Side chain replacements in a nanobody against a GYD domain protein

The starting design is a 120-residue nanobody with no reliably predicted position on its target, a GYD domain-containing protein from Nonomuraea. All structures and effects on binding described here are a model's estimates, presumably reasonable but never measured.

Target sequence: MNTYRVIIRGQFDGLSDEQRERLLAGVDNCRIAFSEEGSLAYDRALTWFTFRFQTVAEDDTAAQIAALDALGYPFTKQTIGVTDLTEVSSRALRRRG

Starting design: EVQLVESGGGLVQPGGSLTLSCAASGFTFSSYAMAWYRQAPGKKRELVAGVSRRGTTLYMDSVKGRFTISRDNAKNSVYLQMNSLRAEDTAVYYCAAIPSGYGRAYLAYWGQGTLVTVSS

A model of the two together, with the target as the first chain:
């Protein structure tokens, strides 16, 4: 098991009125913080978001799937970045597998 | 008792197609993310495709555009449609169930695997 940080950037799509109210009530949380609950940063127009998530997972793909589940809001486009915090210093040596 | 039973593996020529199926029982299927992993001889197990509880899909770069994962919660099943198969896709393919949430993403259940051989 390794510790991963996952960043998802995307566009909200199909937000309900309840979801919009929740997001507007919580504007300007910690945009650069990673947490196991997930930290969501977005503009007041509720258009683009950045989601920062940290988890213990068996591999980087399991971490990415968990981040998608944790985000919880509908969206259409994304880019996903993942960093293995346990193995960052040895990444240059990992040519296999 | 929990079971993940893969089927659909076999021998196929390069450029061919196969559909893998995984039937799940013994747990609340809709509460798990599902994935297909594969392991070739002498290599580490690697993710091929995943589908979240909410239906969002994820693919490894080497299979994008060729493989399609889908799930059917009514049938407790997950599928992998594999098209344009190549020799490097030869591996044992495993179905996996992933409980996730509260910062944890473990592989909770594994199937026994189904062999896919892509050979002339």
């Amino acid at each position: 098991m390794n510790t991963y940080r996952v960043i998802i950037r995307g566009q909200f799509d199909g937000l309900s009125d309840e979801q919009r109210e929740r997001l507007l009530a919580g504007v300007d949380n910690c945009r650069i913080a990673f947490s196991e609950e997930g930290s969501l940063a977005y503009d007041r127009a509720l258009t683009w978001f950045t989601f920062r998530f940290q988890t213990v997972a068996e591999d980087d793909t399991a971490a990415q799937i968990a981040a998608l589940d944790a985000l919880g809001y509908p969206f259409t486009k994304q880019t996903i970045g993942v960093t293995d915090l346990t193995e960052v210093s040895s990444r240059a040596l990992r040519r296999r597998g | 008792e929990v079971q993940l039973v893969e089927s659909g593996g076999g021998l196929v020529q390069p450029g061919g197609s196969l559909t893998l199926s995984c039937a799940a029982s013994g747990f609340t299927f809709s509460s798990y993310a599902m994935a297909w992993y594969r392991q070739a001889p002498g290599k580490k197990r690697e993710l091929v495709a995943g589908v979240s509880r909410r239906g969002t899909t994820l693919y490894m770069d080497s299979v994008k555009g060729r493989f399609t994962i889908s799930r059917d919660n009514a049938k407790n099943s997950v599928y992998l449609q594999m098209n344009s198969l190549r020799a490097e896709d030869t591996a044992v393919y495993y179905c996996a169930a992933i409980p996730s949430g509260y910062g944890r993403a473990y592989l909770a259940y594994w199937g026994q695997g189904t062999l896919v051989t892509v050979s002339s």

Residues are numbered sequentially along each chain, not by an antibody scheme.

Should S52->T be adopted in the binder's CDR2, the target is predicted to be held far more tightly. The nanobody now takes a definite position, with T52 against L68 and D69 of a target helix. Threonine keeps the hydroxyl of serine and adds a methyl group, which plausibly fits against the leucine and steadies the loop. This replacement is carried forward.

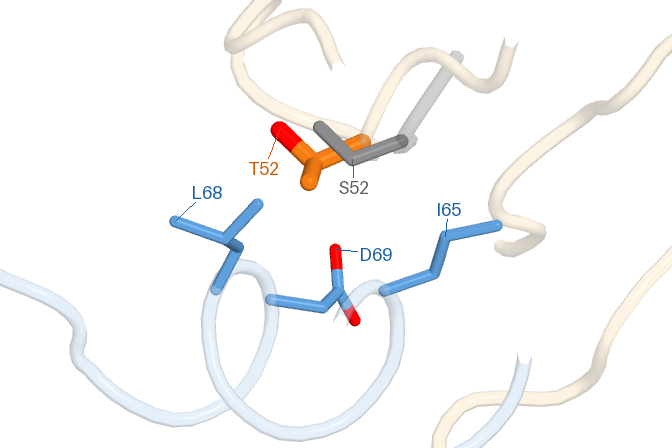
S52->T, with the old side chain in gray, the new one in orange, and target I65, L68 and D69 in blue. Throughout, dashed lines are the polar contacts of just the one model drawn; the discussion ignores those that don't recur across predictions.

The R53->A variant, also in CDR2, loses much of its predicted affinity. R53 lies against target D69, forming a salt bridge and a backbone hydrogen bond with it. Alanine cannot pair with that charge, which may be why the binder no longer settles anywhere with certainty. R53 stays.

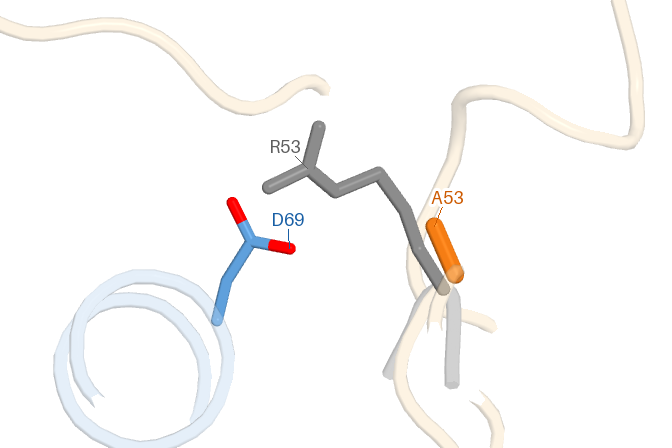
R53->A beside target D69.

The L107->R variant, in CDR3, is expected to lose a great deal of affinity. L107 rests against target E58, whereas arginine leaves the docking uncertain. A nearby acid evidently does not guarantee that a positive charge will help, and the replacement is dropped.

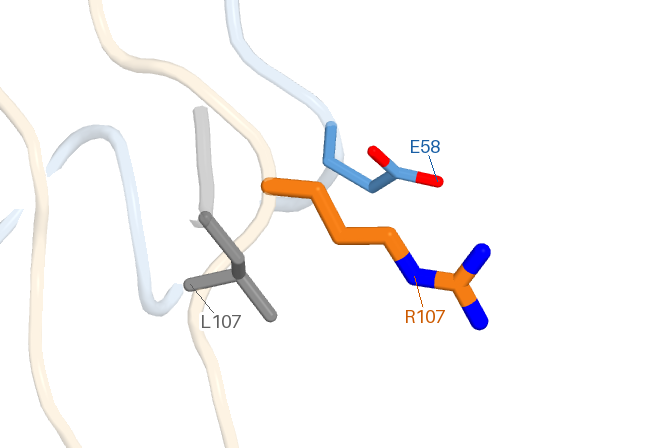
L107->R beside target E58.

The T52->N variant shows sharply reduced binding in the model. The fit of T52 against target L68 and D69 gives way to an ill-defined complex. Asparagine, like serine, is polar and lacks the branched methyl group, which suggests that this feature matters. T52 is retained.

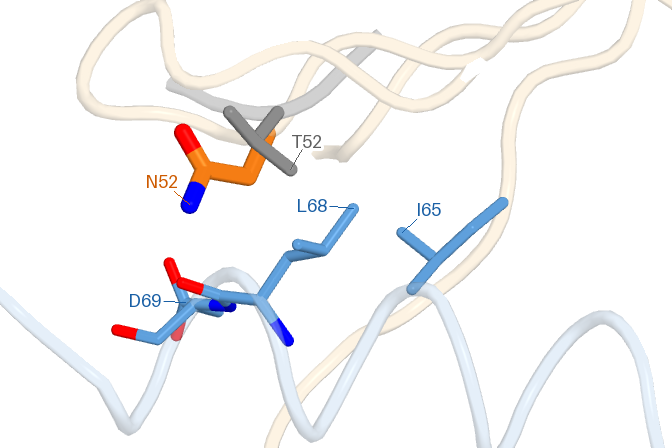
T52->N with target I65, L68 and D69.

Modeling suggests that, upon A105->I in CDR3, the binder loses much of its affinity. A105 makes backbone-to-backbone hydrogen bonds with target V56 and E58 while nestling against A57 and A62. Isoleucine is probably too bulky for this space between strand and helix, and no dependable arrangement emerges. Alanine stays.

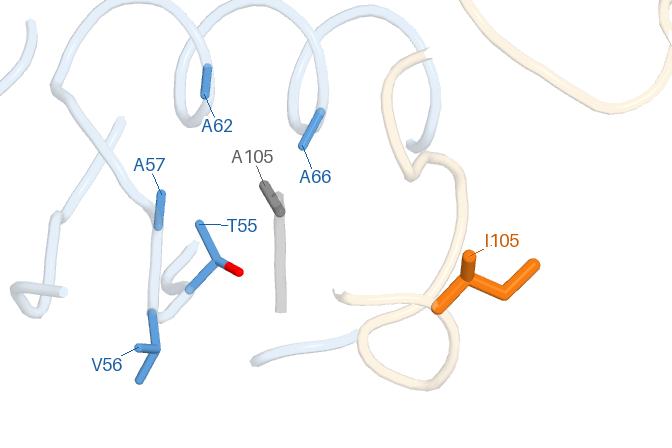
A105->I laid onto the earlier pose, with target T55, V56, A57, A62 and A66.

Should R54->K be adopted in CDR2, the target is expected to be held more weakly. R54 leans on G72 in a target loop, while lysine only grazes it and the binder shifts. Both are positive, so the reach or flat end of arginine may be what counts. R54 is kept.

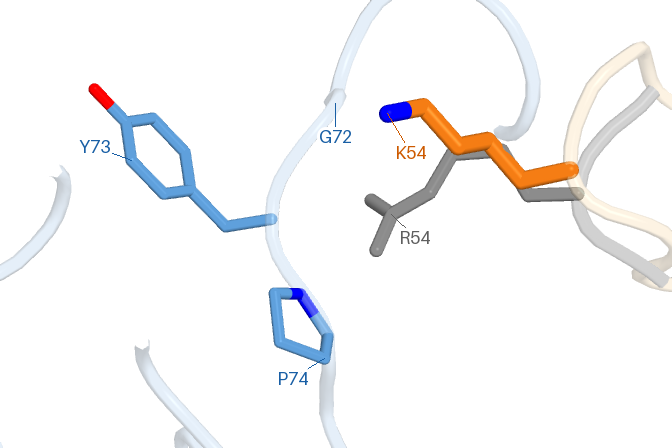
R54->K near target G72, Y73 and P74.

The L107->Y variant gains predicted affinity. Where leucine meets only target E58, tyrosine lies against E58, D59 and A62. It forms hydrogen bonds to D59 and the backbone of A62, and its own backbone bonds to E58. These gains apparently outweigh the loss of backbone hydrogen bonds from binder G103 to target V56 and from binder R104 to target T55. Y107 joins T52 in the best design so far.

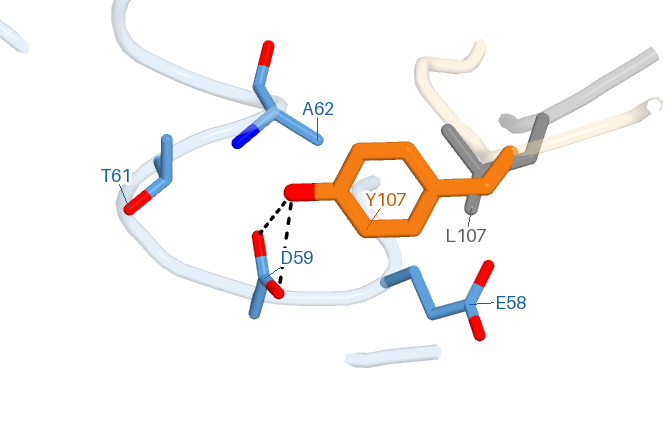
L107->Y with target E58, D59, T61 and A62.

The Y106->R variant, in CDR3, is predicted to bind far more weakly. Y106 rests on target M1 and E58, and with arginine the binder's placement becomes unreliable. A flexible charged chain seems a poor substitute for the ring, even next to an acid. Y106 remains.

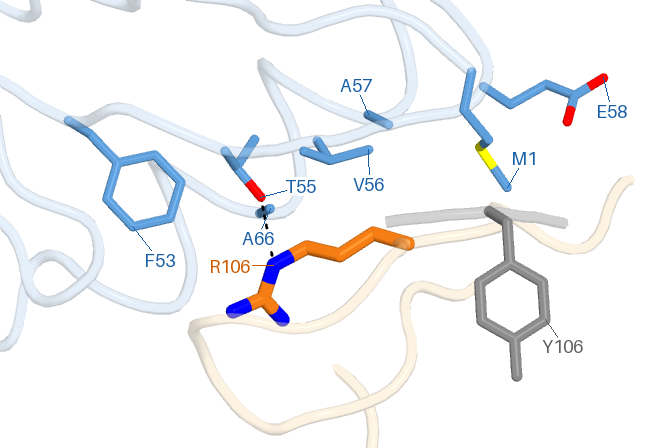
Y106->R with nearby target residues, including M1, V56, A57 and E58.

The Y107->F variant shows reduced binding in the model. Phenylalanine preserves the contacts with target E58 and A62 and the backbone bond to E58, but loses D59 entirely, along with the hydrogen bond to A62. Since the two side chains differ only by a hydroxyl, this comparison isolates that group's contribution. Tyrosine is kept.

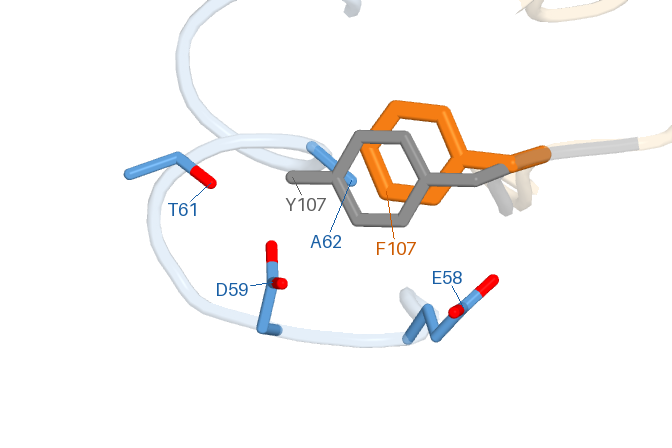
Y107->F with target E58, D59, T61 and A62.

Modeling suggests that R104->Q, in CDR3, costs the binder a large part of its affinity. R104 touches target M1, and with glutamine the complex is poorly defined. That modest contact does not explain so large an effect. Arginine stays.

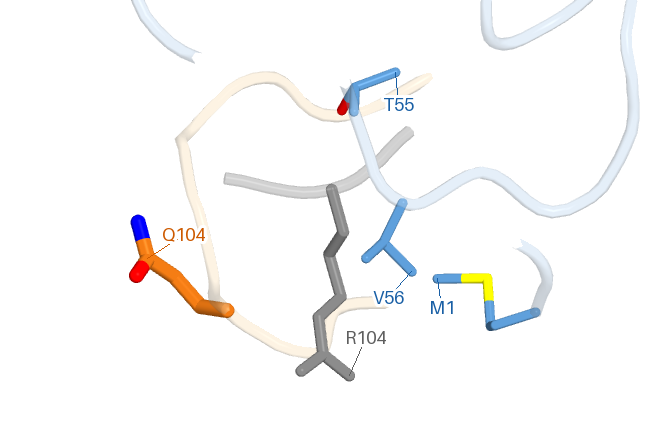
R104->Q laid onto the earlier pose, with target M1, T55 and V56.

Should A105->W be adopted, the target is predicted to be held far more weakly. The backbone pairing with target V56 and E58 disappears, and the binder docks differently, with tryptophan against I7, R9, T79, I80 and G81. As with isoleucine, the original site probably lacks room. The new contacts do not compensate, so A105 remains.

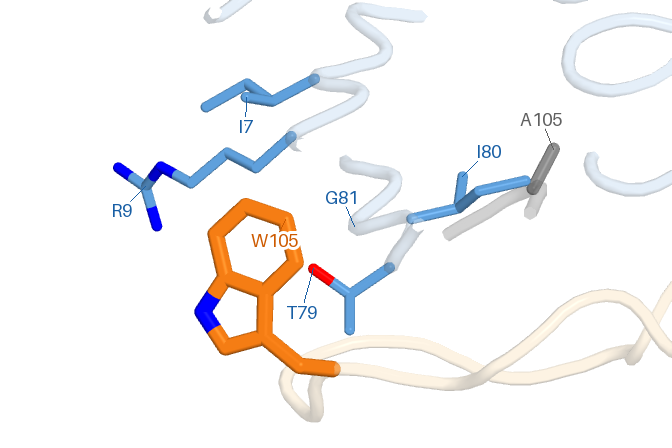
A105->W with target I7, R9, T79, I80 and G81, the old binder laid onto the new pose.

The R53->L variant loses predicted affinity. The salt bridge and hydrogen bond to target D69 are gone, and the binder adopts another orientation in which leucine meets T61. Hydrophobic bulk apparently cannot stand in for the charge pair, and the variant is set aside.

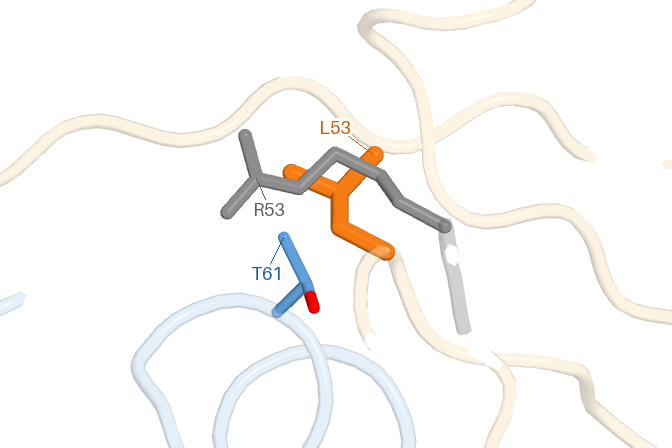
R53->L with target T61, the old binder laid onto the new pose.

The R53->N variant is expected to lose affinity. The binder again sits differently, with asparagine just brushing target T61 instead of engaging D69. Small, hydrophobic and polar substitutes all fall short, which points to a need for the length and charge of arginine. R53 is retained.

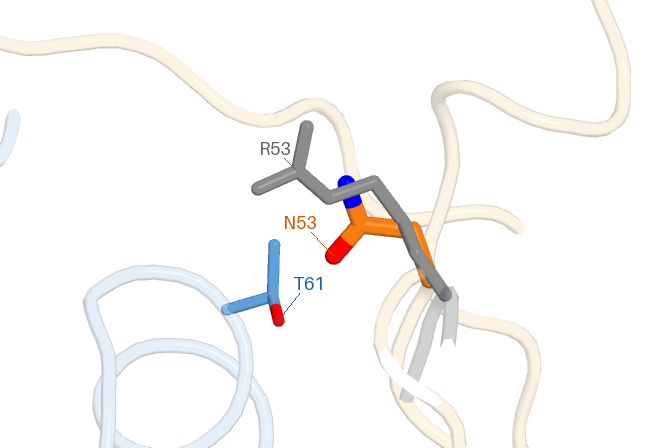
R53->N with target T61, the old binder laid onto the new pose.

The A105->P variant shows greatly reduced binding in the model. Proline has no amide hydrogen to donate and constrains the backbone, which likely explains why the pairing with target V56 and E58 dwindles to a faint touch on V56. The neighbors suffer too: binder Y106 leaves target M1, and binder Y107 loses its hydrogen bonds to E58 and D59. Alanine is kept.

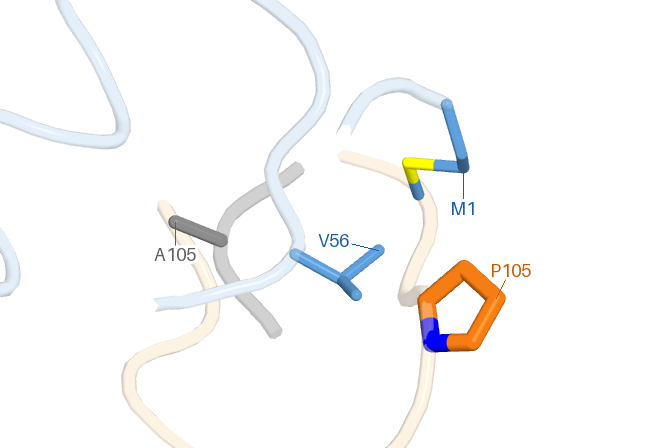
A105->P with target M1 and V56, the old binder laid onto the new pose.

Modeling suggests that, upon L58->W in CDR2, affinity falls steeply. Both side chains lie against target L68, so the contacts do not account for the loss, although the larger ring may fit awkwardly beside the helix. L58 stays.

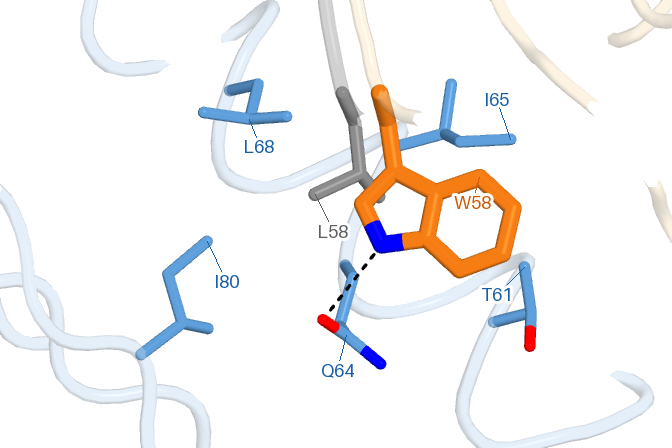
L58->W with target T61, Q64, I65, L68 and I80.

Should G103->D be adopted in CDR3, the target is expected to be held much more weakly. Glycine sits lightly against target T55 and V56, whereas aspartate pairs its backbone with V82 in a different binding arrangement. The original fit may depend on the flexibility or small size of glycine, which is retained.

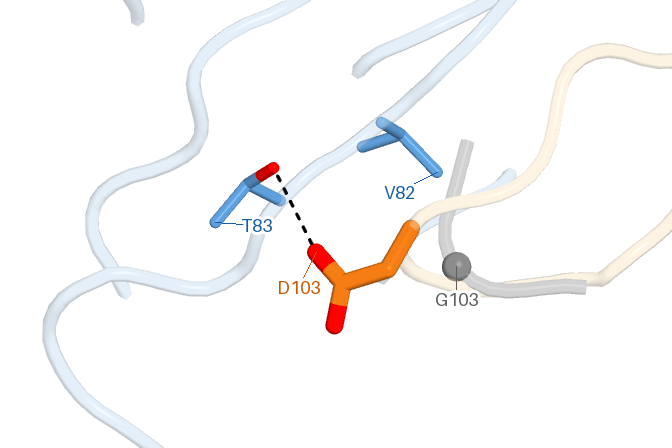
G103->D with target V82 and T83, the old binder laid onto the new pose.

The I98->L variant, in CDR3, gains predicted affinity. Isoleucine contacts I65 on the target helix, and leucine reaches A62 as well. Binder G103 regains its backbone hydrogen bond with target V56, although binder Y106 loses touch with target M1. Moving the branch one carbon outward seems to improve the fit while keeping the contact hydrophobic. L98 is carried into the best design so far.

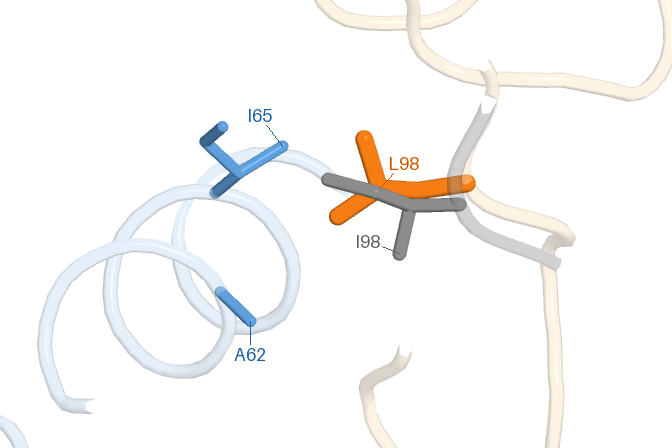
I98->L with target A62 and I65.

The R104->E variant is predicted to lose much of its affinity. Arginine lies against target M1, while glutamate leaves the binder without a trustworthy placement. Both glutamine and glutamate shorten the side chain and remove its positive charge, so either property could matter, and the contacts do not say which. R104 remains.

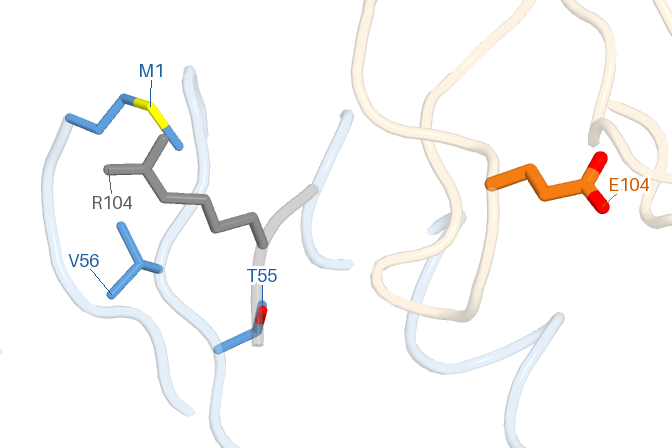
R104->E laid onto the earlier pose, with target M1, T55 and V56.

The best design overall combines S52->T, I98->L and L107->Y. It is predicted to bind far better than the starting design, and its interface is modeled with confidence.

Final design: EVQLVESGGGLVQPGGSLTLSCAASGFTFSSYAMAWYRQAPGKKRELVAGVTRRGTTLYMDSVKGRFTISRDNAKNSVYLQMNSLRAEDTAVYYCAALPSGYGRAYYAYWGQGTLVTVSS

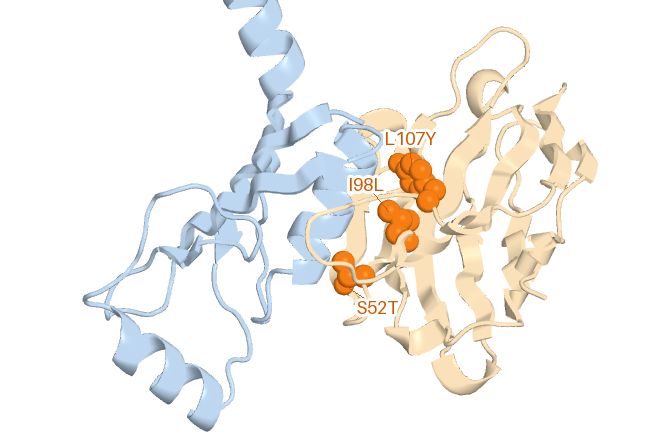
The whole final complex, with the target in pale blue, the binder in pale orange, and side chains that differ from the start as orange spheres.

The predictions favor a binder that covers the target helix from T61 to D69 while pairing with the neighboring strand. Along the helix, they prefer moderately sized side chains with nonpolar surface: binder L98 against target A62 and I65, L58 against L68, and T52 against L68 and D69. Target D69 is best served by the long, positive side chain of binder R53, and arginine is also preferred to lysine at binder position 54. Binder S100 bonds to target D69, T56 meets L68 and F75, and framework L47 meets T61, though no variant tests these positions.

Along the target strand and the loop that follows, from T55 to D59, the predictions favor close backbone contact with CDR3. On the binder, this means glycine at 103 and alanine at 105, supported by arginine at 104 and tyrosine at 106, with a tyrosine at 107 whose hydroxyl can reach target D59 and the backbone of A62. They disfavor bulk or proline at 105, aspartate at 103, tryptophan at 58, serine or asparagine at 52, and giving up the arginines at 53 or 104. They also argue against placing arginine at 106 or 107 merely because the target is acidic nearby.